# Side-chain changes in a minibinder against a Streptomyces DNA primase

The target was a DNA primase from Streptomyces, and the sequence used may represent a single domain of it.

Target sequence: MADELVTVPVGVAWDVARLPAAEGWRTVQILQNLGEAGPVLLGPKGVEVMVPVGAAHDWDLPGARVLARAEHVDVPPPRVVAPHTRHRHTWIVPPTGEPAVLTDADALYGAYAAALATGASAR

The binder had 89 residues and four helices.

Starting binder sequence: MTKEEAFKELKKKLLEIIDRADESSYDQIIAIALNEIWQLEDEIEEDETLKKLIEIADKRDSEKFDGDYEEFKKKMKELVKEVLEALAQ

Co-folded model of the target and the binder:
Amino acid sequence: MADELVTVPVGVAWDVARLPAAEGWRTVQILQNLGEAGPVLLGPKGVEVMVPVGAAHDWDLPGARVLARAEHVDVPPPRVVAPHTRHRHTWIVPPTGEPAVLTDADALYGAYAAALATGASAR
Amino acid sequence: MTKEEAFKELKKKLLEIIDRADESSYDQIIAIALNEIWQLEDEIEEDETLKKLIEIADKRDSEKFDGDYEEFKKKMKELVKEVLEALAQ
Repeated sequence: MADELVTVPVGVAWDVARLPAAEGWRTVQILQNLGEAGPVLLGPKGVEVMVPVGAAHDWDLPGARVLARAEHVDVPPPRVVAPHTRHRHTWIVPPTGEPAVLTDADALYGAYAAALATGASAR
Repeated sequence: MTKEEAFKELKKKLLEIIDRADESSYDQIIAIALNEIWQLEDEIEEDETLKKLIEIADKRDSEKFDGDYEEFKKKMKELVKEVLEALAQ
């Protein structure tokens, strides 16, 4: 029971920006280097970054999607942290504190844009 | 994209993950690689090679591992080897 997933609705406590895994991972590294990363989930559909409700809009970067309120996210307990996974889910940055400090949506957008540019030019 | 392009891109991304690992992130590389494989279920319709890739990834789900940078890189290389073998079939 301690490792079971909990299904959480999008749009109640936070909204979700979903990124491709490798680009999302780089995005999170950028945010962590800036001290700006809130909770980040890695699930089978990508890297999912929790942002304040209603904060992420007008995203036009390839691969990224802001999840709709009709959607849900399955989350593992906060102690399930990479490299460990449970049912294809793990926290890259686990939620801490109450309330958890979420990732600023503009910071996330900029970090993802930077991650895409770096990936395109990497050799 | 075609399934052939997606499999080629997967191989490229897995090798890049190994290359980009450093002292601050090495313990995340396997989880990121598994996620890249799992995401293919949304991009490719039912396919026998995809089924093998998902089995390779699912075998490692919930696996407990503590180790240093070299051990994580070794496990990642083992994963890549299994992926390449599945793609060659």

The target site comprised a helical face bearing Ala21, Ala22, Glu23, Trp25, Arg26 and Gln29, the strand residues Leu42 and Ile92, and loops spanning Gly43 to Gly46 and Ala82 to Arg88. All structures were computer models, and the effects on binding were predicted from them rather than measured. Each design was compared with the parent, meaning the best design up to that point. Below, target residues are identified as such, and all others belong to the binder.

## The helical face around target Trp25

Design 1 combined Lys13Gln, Arg20Ser and Ala31Gly. Lys13 had formed a salt bridge with target Glu23, Arg20 had lain against target Arg26 despite their like charges, and Ala31 had grazed target Leu42. Predicted binding was weaker, and no reliable binding mode emerged. Loss of the salt bridge or a helix loosened by glycine could have been responsible.

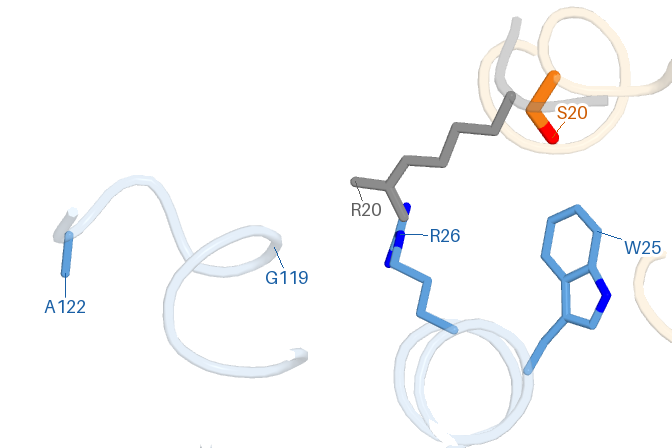
Arg20Ser near target Trp25 and Arg26, with the old side chain in gray, the new one in orange and target residues in blue. In every panel, a dashed line is a polar contact in that particular model; the text goes by what most predictions agree on, which may be fewer bonds.

Design 2 introduced Ser25Thr in a loop and Ile32Val in helix 2. Ser25 had touched target Trp25 and hydrogen-bonded to target Gln29, while Ile32 had packed against target Ala21, Trp25 and Leu42. The modelled interaction got stronger, and this design became the parent. Thr25 kept the serine's contacts and added packing against target Gln29, and Val32 still reached target Trp25 and Leu42. Threonine's extra methyl group or the smaller valine may have improved the fit.

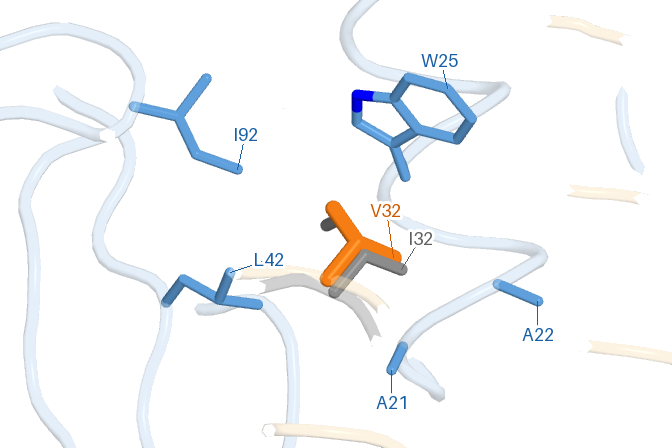
Ile32Val among target Ala21, Ala22, Trp25, Leu42 and Ile92.

Design 3 carried Arg20Trp, Asp42Trp and Asp61Asn. Arg20 had rested on target Arg26, Asp42 had only skimmed target Pro44 and Lys45, and Asp61 had hydrogen-bonded to target Thr85 and the nearby loop backbone. Predicted binding was essentially unchanged, so the parent was retained. Trp20 spread over target Ala22, Trp25 and Arg26, Trp42 met target Lys45, and Asn61 kept only the bond to target Thr85. Ile17 came away from target Trp25 and Thr25 from target Gln29, so gains and losses may have cancelled.

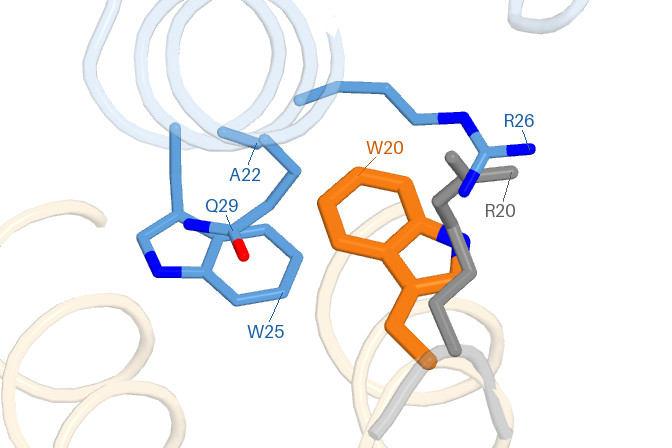
Arg20Trp beside target Ala22, Trp25, Arg26 and Gln29.

Design 4 paired Ile17Val with Glu41Ser. Ile17 had packed on target Trp25, and Glu41 had formed a salt bridge with target Arg88. The pair was predicted to weaken binding. Neither replacement held a steady contact, probably because valine fell short of the indole ring and serine lacked both the reach and the charge of glutamate.

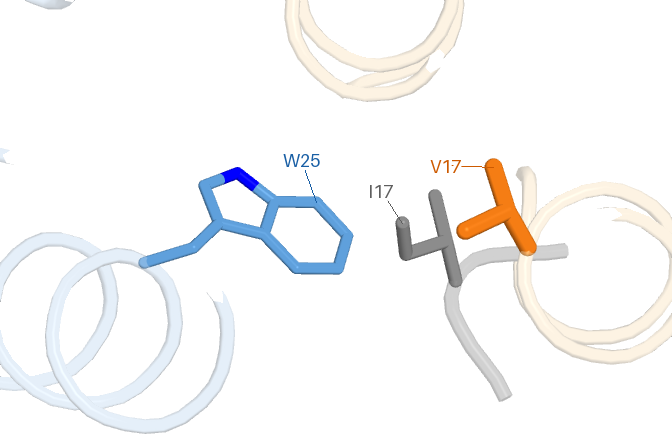
Ile17Val next to target Trp25.

## Helices 2 and 3 and the target loops

Design 5 combined Glu36Asp, Ile54Asp and Ser62Trp. Glu36 had packed on target Ala21 and hydrogen-bonded to the backbone of target Ala22. Ile54 had brushed target Arg88, and Ser62 had hydrogen-bonded to target Thr85. Predicted binding was much weaker, with no dependable placement of the binder. Aspartate may have been too short at position 36 or disruptive at hydrophobic position 54, and tryptophan may have crowded the target loop.

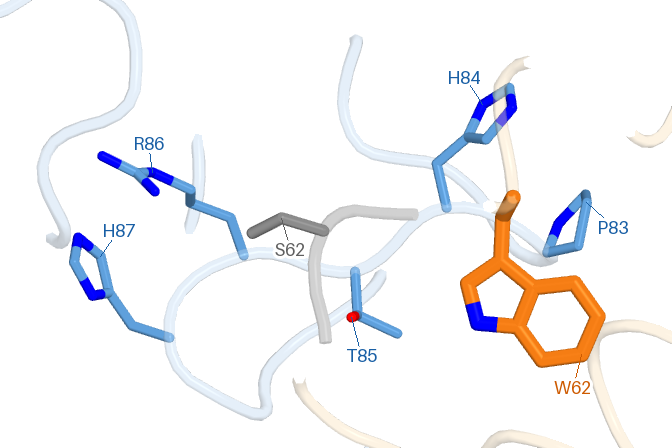
Ser62Trp near target Pro83 to His87, with the variant laid onto the parent's pose.

Design 6 introduced Asp27Asn, Asn35Ala and Arg60Tyr. Asn35 had packed against target Leu42 and Gly43 and hydrogen-bonded to the latter's backbone. Asp27 had lightly touched target Ala82 and Pro83, as had Arg60 target Thr85. These changes were predicted to strengthen binding, and all were carried into the new parent. Ala35 kept only the contact with target Leu42, Asn27 remained marginal, and Tyr60 made no steady contact. Arg20 gained packing on target Trp25 and Val32 on target Ala21, although Asp61 and Ser62 lost some hydrogen bonds to the target loop. A small, helix-favoring alanine may have let helix 2 seat better, but its contribution was not isolated.

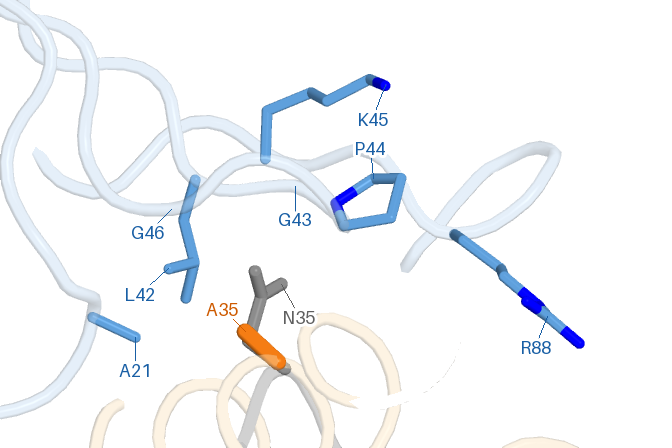
Asn35Ala near target Ala21, Leu42 to Gly46 and Arg88.

Design 7 carried Ala31Lys, Ala35Pro and Asp61Glu. Ala31 had sat at the edge of contact with target Leu42, Ala82 and Thr90, Ala35 had packed on target Leu42, and Asp61 had hydrogen-bonded to target Thr85. The modelled interaction got much weaker, and the binder's position was uncertain. Proline lacks the amide hydrogen needed within a helix and may have distorted helix 2, while lysine would have brought charge to a largely nonpolar patch.

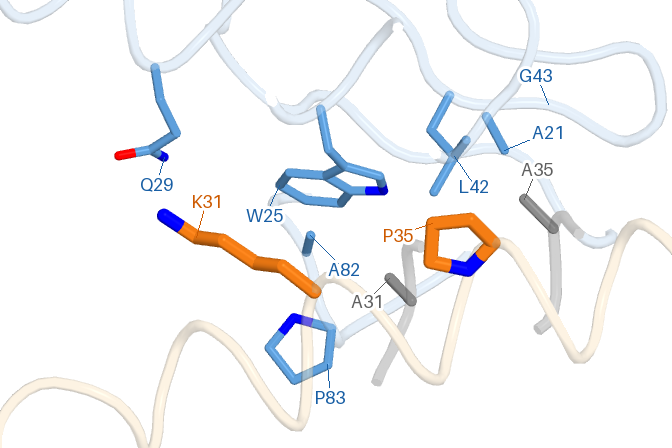
Ala35Pro and Ala31Lys near target Ala21, Trp25, Leu42 and Ala82.

## Around target Ala21 and Lys45

Design 8 paired Glu36Phe with Asp42Gln. Glu36 had packed on target Ala21 and Ala22 and hydrogen-bonded to the latter's backbone, close to the like charge of target Glu23. In this parent, Asp42 had formed a salt bridge with target Lys45. Binding was predicted to be weaker. Phe36 preserved the packing without the hydrogen bond, Gln42 made only glancing contact, and Lys13 lost its salt bridge to target Glu23. These polar losses apparently outweighed any relief of charge repulsion.

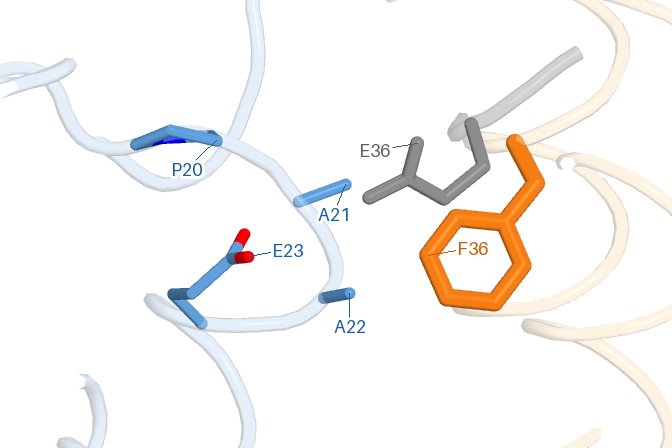
Glu36Phe beside target Pro20, Ala21, Ala22 and Glu23.

Design 9 combined Ile17Phe, Glu36Ile and Gln39Phe. Ile17 had packed on target Ala22 and Trp25. Glu36 and Gln39 had hydrogen-bonded to the backbone of target Ala22 and Ala21, respectively. Predicted binding weakened sharply, and the modelled complex was unreliable. Nonpolar side chains at positions 36 and 39 could not have supplied those bonds, and the added rings may have been too bulky.

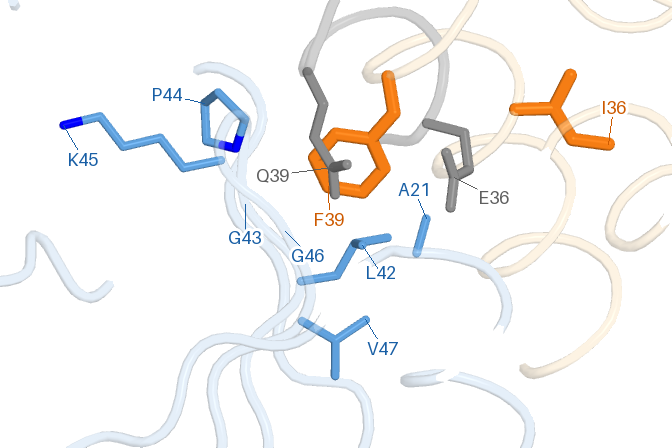
Gln39Phe and Glu36Ile near target Ala21 and Leu42 to Val47.

Design 10 joined Ala31Phe, at a position barely in reach of target Leu42, to Glu36Gly, at the position contacting target Ala21 and Ala22. The modelled interaction became far weaker. Phe31 packed against target Trp25, Leu42, Val47 and Ile92, but the binder shifted, Arg20 and Ile29 left target Trp25, and Gly36 scarcely touched the target. The ring may have gained its contacts by displacing the binder, with glycine removing an anchor at the same time.

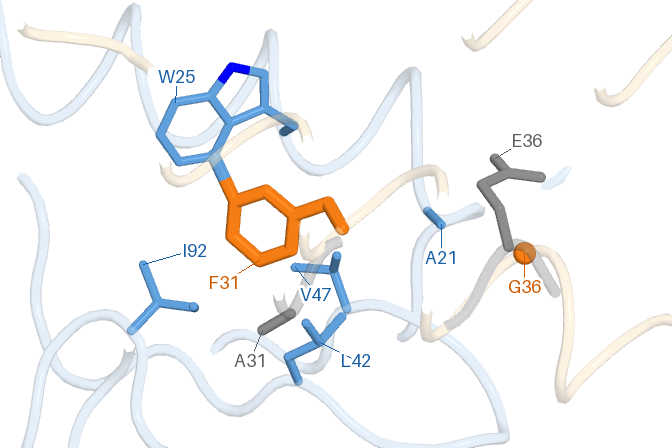
Ala31Phe and Glu36Gly near target Ala21, Trp25, Leu42, Val47 and Ile92, with the old binder laid onto the new pose.

## The flanks and the hydrophobic center

Design 11 carried Lys12Arg, Asp58Leu and Asp61Ala. Lys12 had grazed target Gly119 and Ala120, Asp58 had formed a salt bridge with target Arg88, and Asp61 had hydrogen-bonded to target Thr85. Together they were predicted to weaken binding greatly. Arg12 and Leu58 found no steady partner, Ala61 only brushed target Pro83, and Asp42 lost its pairing with target Lys45. Removing the carboxylates that tied helix 3 to the target loop was the likeliest cause.

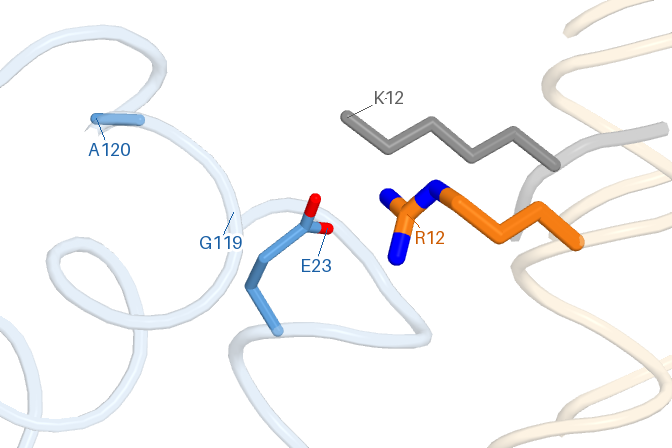
Lys12Arg near target Glu23, Gly119 and Ala120.

Design 12 combined Gln28Ile, Val32Met and Glu41Trp. Gln28 had hydrogen-bonded to target Trp25 and Gln29, Val32 had packed on target Ala21 and Trp25, and Glu41 had paired with target Arg88. Predicted binding was far weaker, and no trustworthy binding mode was found. The changes removed polar groups at positions 28 and 41 and lengthened a central side chain, any of which could have contributed.

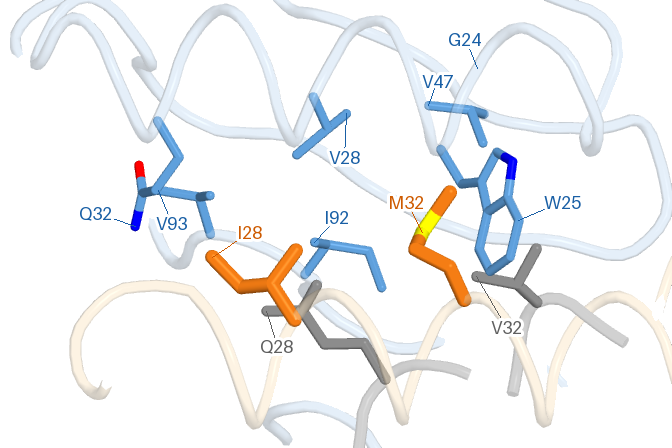
Gln28Ile and Val32Met near target Trp25, Val28, Val47 and Ile92.

Design 13 contained Val32Met alone, again replacing the valine that lay against target Ala21 and Trp25. This single change made the modelled interaction much weaker, so it could have accounted for the previous result. Met32 kept both contacts and added target Leu42, so the contacts did not explain the decline. Since both isoleucine and valine had been accommodated, the position may have suited a rigid, β-branched side chain better than a long, flexible one.

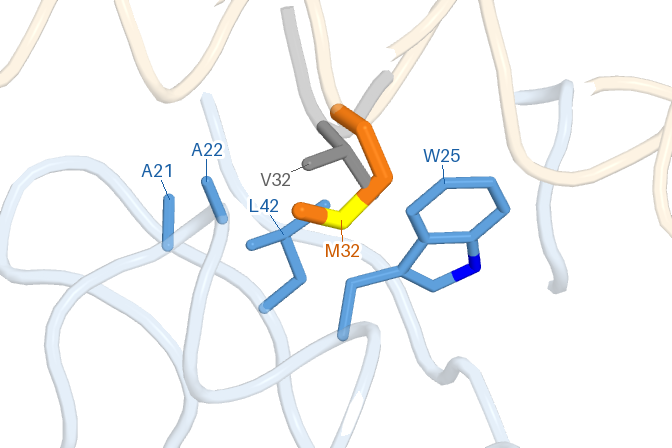
Val32Met among target Ala21, Ala22, Trp25 and Leu42.

Design 14 paired Lys13Phe with Glu41Tyr. Lys13 had packed on target Ala22 and formed a salt bridge with target Glu23, while Glu41 had formed one with target Arg88. Predicted binding weakened markedly. Phe13 kept only the packing, Tyr41 had no steady contact, and both Val32 and Glu36 lost their packing on target Ala21. The aromatic rings seemed poor substitutes for charge pairs on opposite flanks of the site.

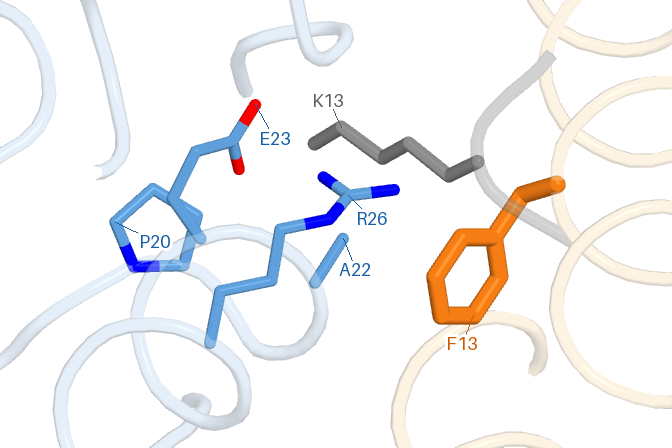
Lys13Phe near target Pro20, Ala22, Glu23 and Arg26.

## Near target Pro83 and His84

Design 15 introduced Asn27Met, Gln28Tyr and Ala35Leu. Asn27 had skimmed target Ala82 and Pro83, Gln28 had hydrogen-bonded to target Trp25 and Gln29, and Ala35 had rested on target Leu42. The combination was predicted to weaken binding substantially. Met27 packed on target Pro83, Tyr28 contacted target Trp25 and Ile92, and Leu35 extended to target Gly43 and Arg88. However, Lys13 lost target Ala22 and Glu23, and Arg20 lost its packing on target Arg26. Added bulk on helix 2 may have levered helix 1 away.

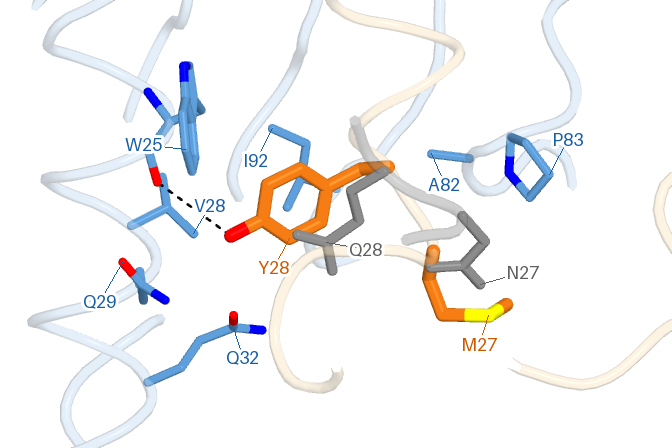
Gln28Tyr and Asn27Met near target Trp25, Gln29, Ala82, Pro83 and Ile92.

Design 16 contained only Lys64Glu, in the loop after helix 3. Lys64 had touched target His84 in the starting design but had no steady contact in the parent. Predicted binding was much stronger, and the change was kept. Glu64 also lacked a steady partner, so direct contacts did not explain the gain. The charge reversal may have improved long-range attraction to the arginine-bearing target loop or stabilized the binder's own loop.

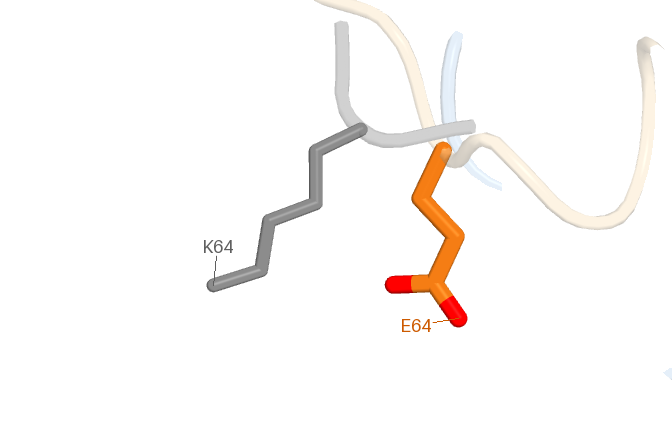
Lys64Glu, with no target residue close enough to be drawn.

## The resulting interface

Design 16 was the best overall, with a confidently modelled interface and far stronger predicted binding than the starting design. It carried Ser25Thr, Asp27Asn, Ile32Val, Asn35Ala, Arg60Tyr and Lys64Glu.

Final binder sequence: MTKEEAFKELKKKLLEIIDRADESTYNQIIAVALAEIWQLEDEIEEDETLKKLIEIADKYDSEEFDGDYEEFKKKMKELVKEVLEALAQ

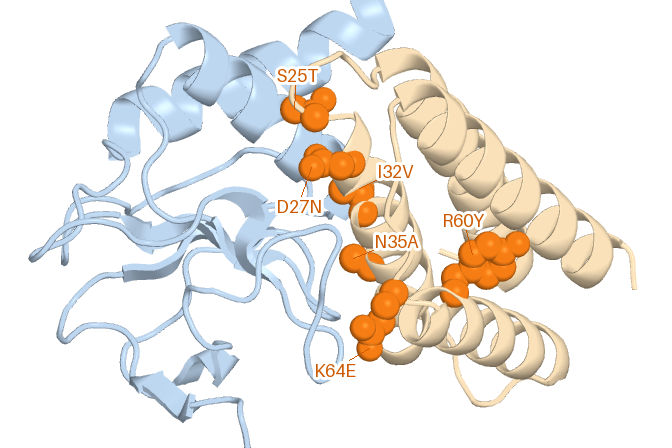
The final complex, with the target in pale blue, the binder in pale orange and side chains that differ from the start as orange spheres.

The predictions favored a compact hydrophobic center, with Ile17, Thr25, Ile29 and Val32 against target Trp25, Ala35 against target Leu42, and a small residue at position 31. Around it they favored hydrogen-bonding side chains: Thr25 for target Gln29, Gln28 for target Trp25, Glu36 and Gln39 for the backbone of target Ala22 and Ala21, and Asp61 for target Thr85. Complementary charges held the rim, with Lys13 facing target Glu23, Glu41 and Asp58 facing target Arg88, and Asp42 facing target Lys45. Trp38 and Phe72, which were never varied, packed on target Pro44 and Pro83, respectively.

The clearest predicted preferences, each isolated by a single change, were for valine over methionine at position 32 and glutamate over lysine at position 64. The combined changes further argued against extra bulk in the middle of helix 2, glycine or proline within it, and removal of the charges at positions 13, 41 and 58, even when a replacement offered more packing.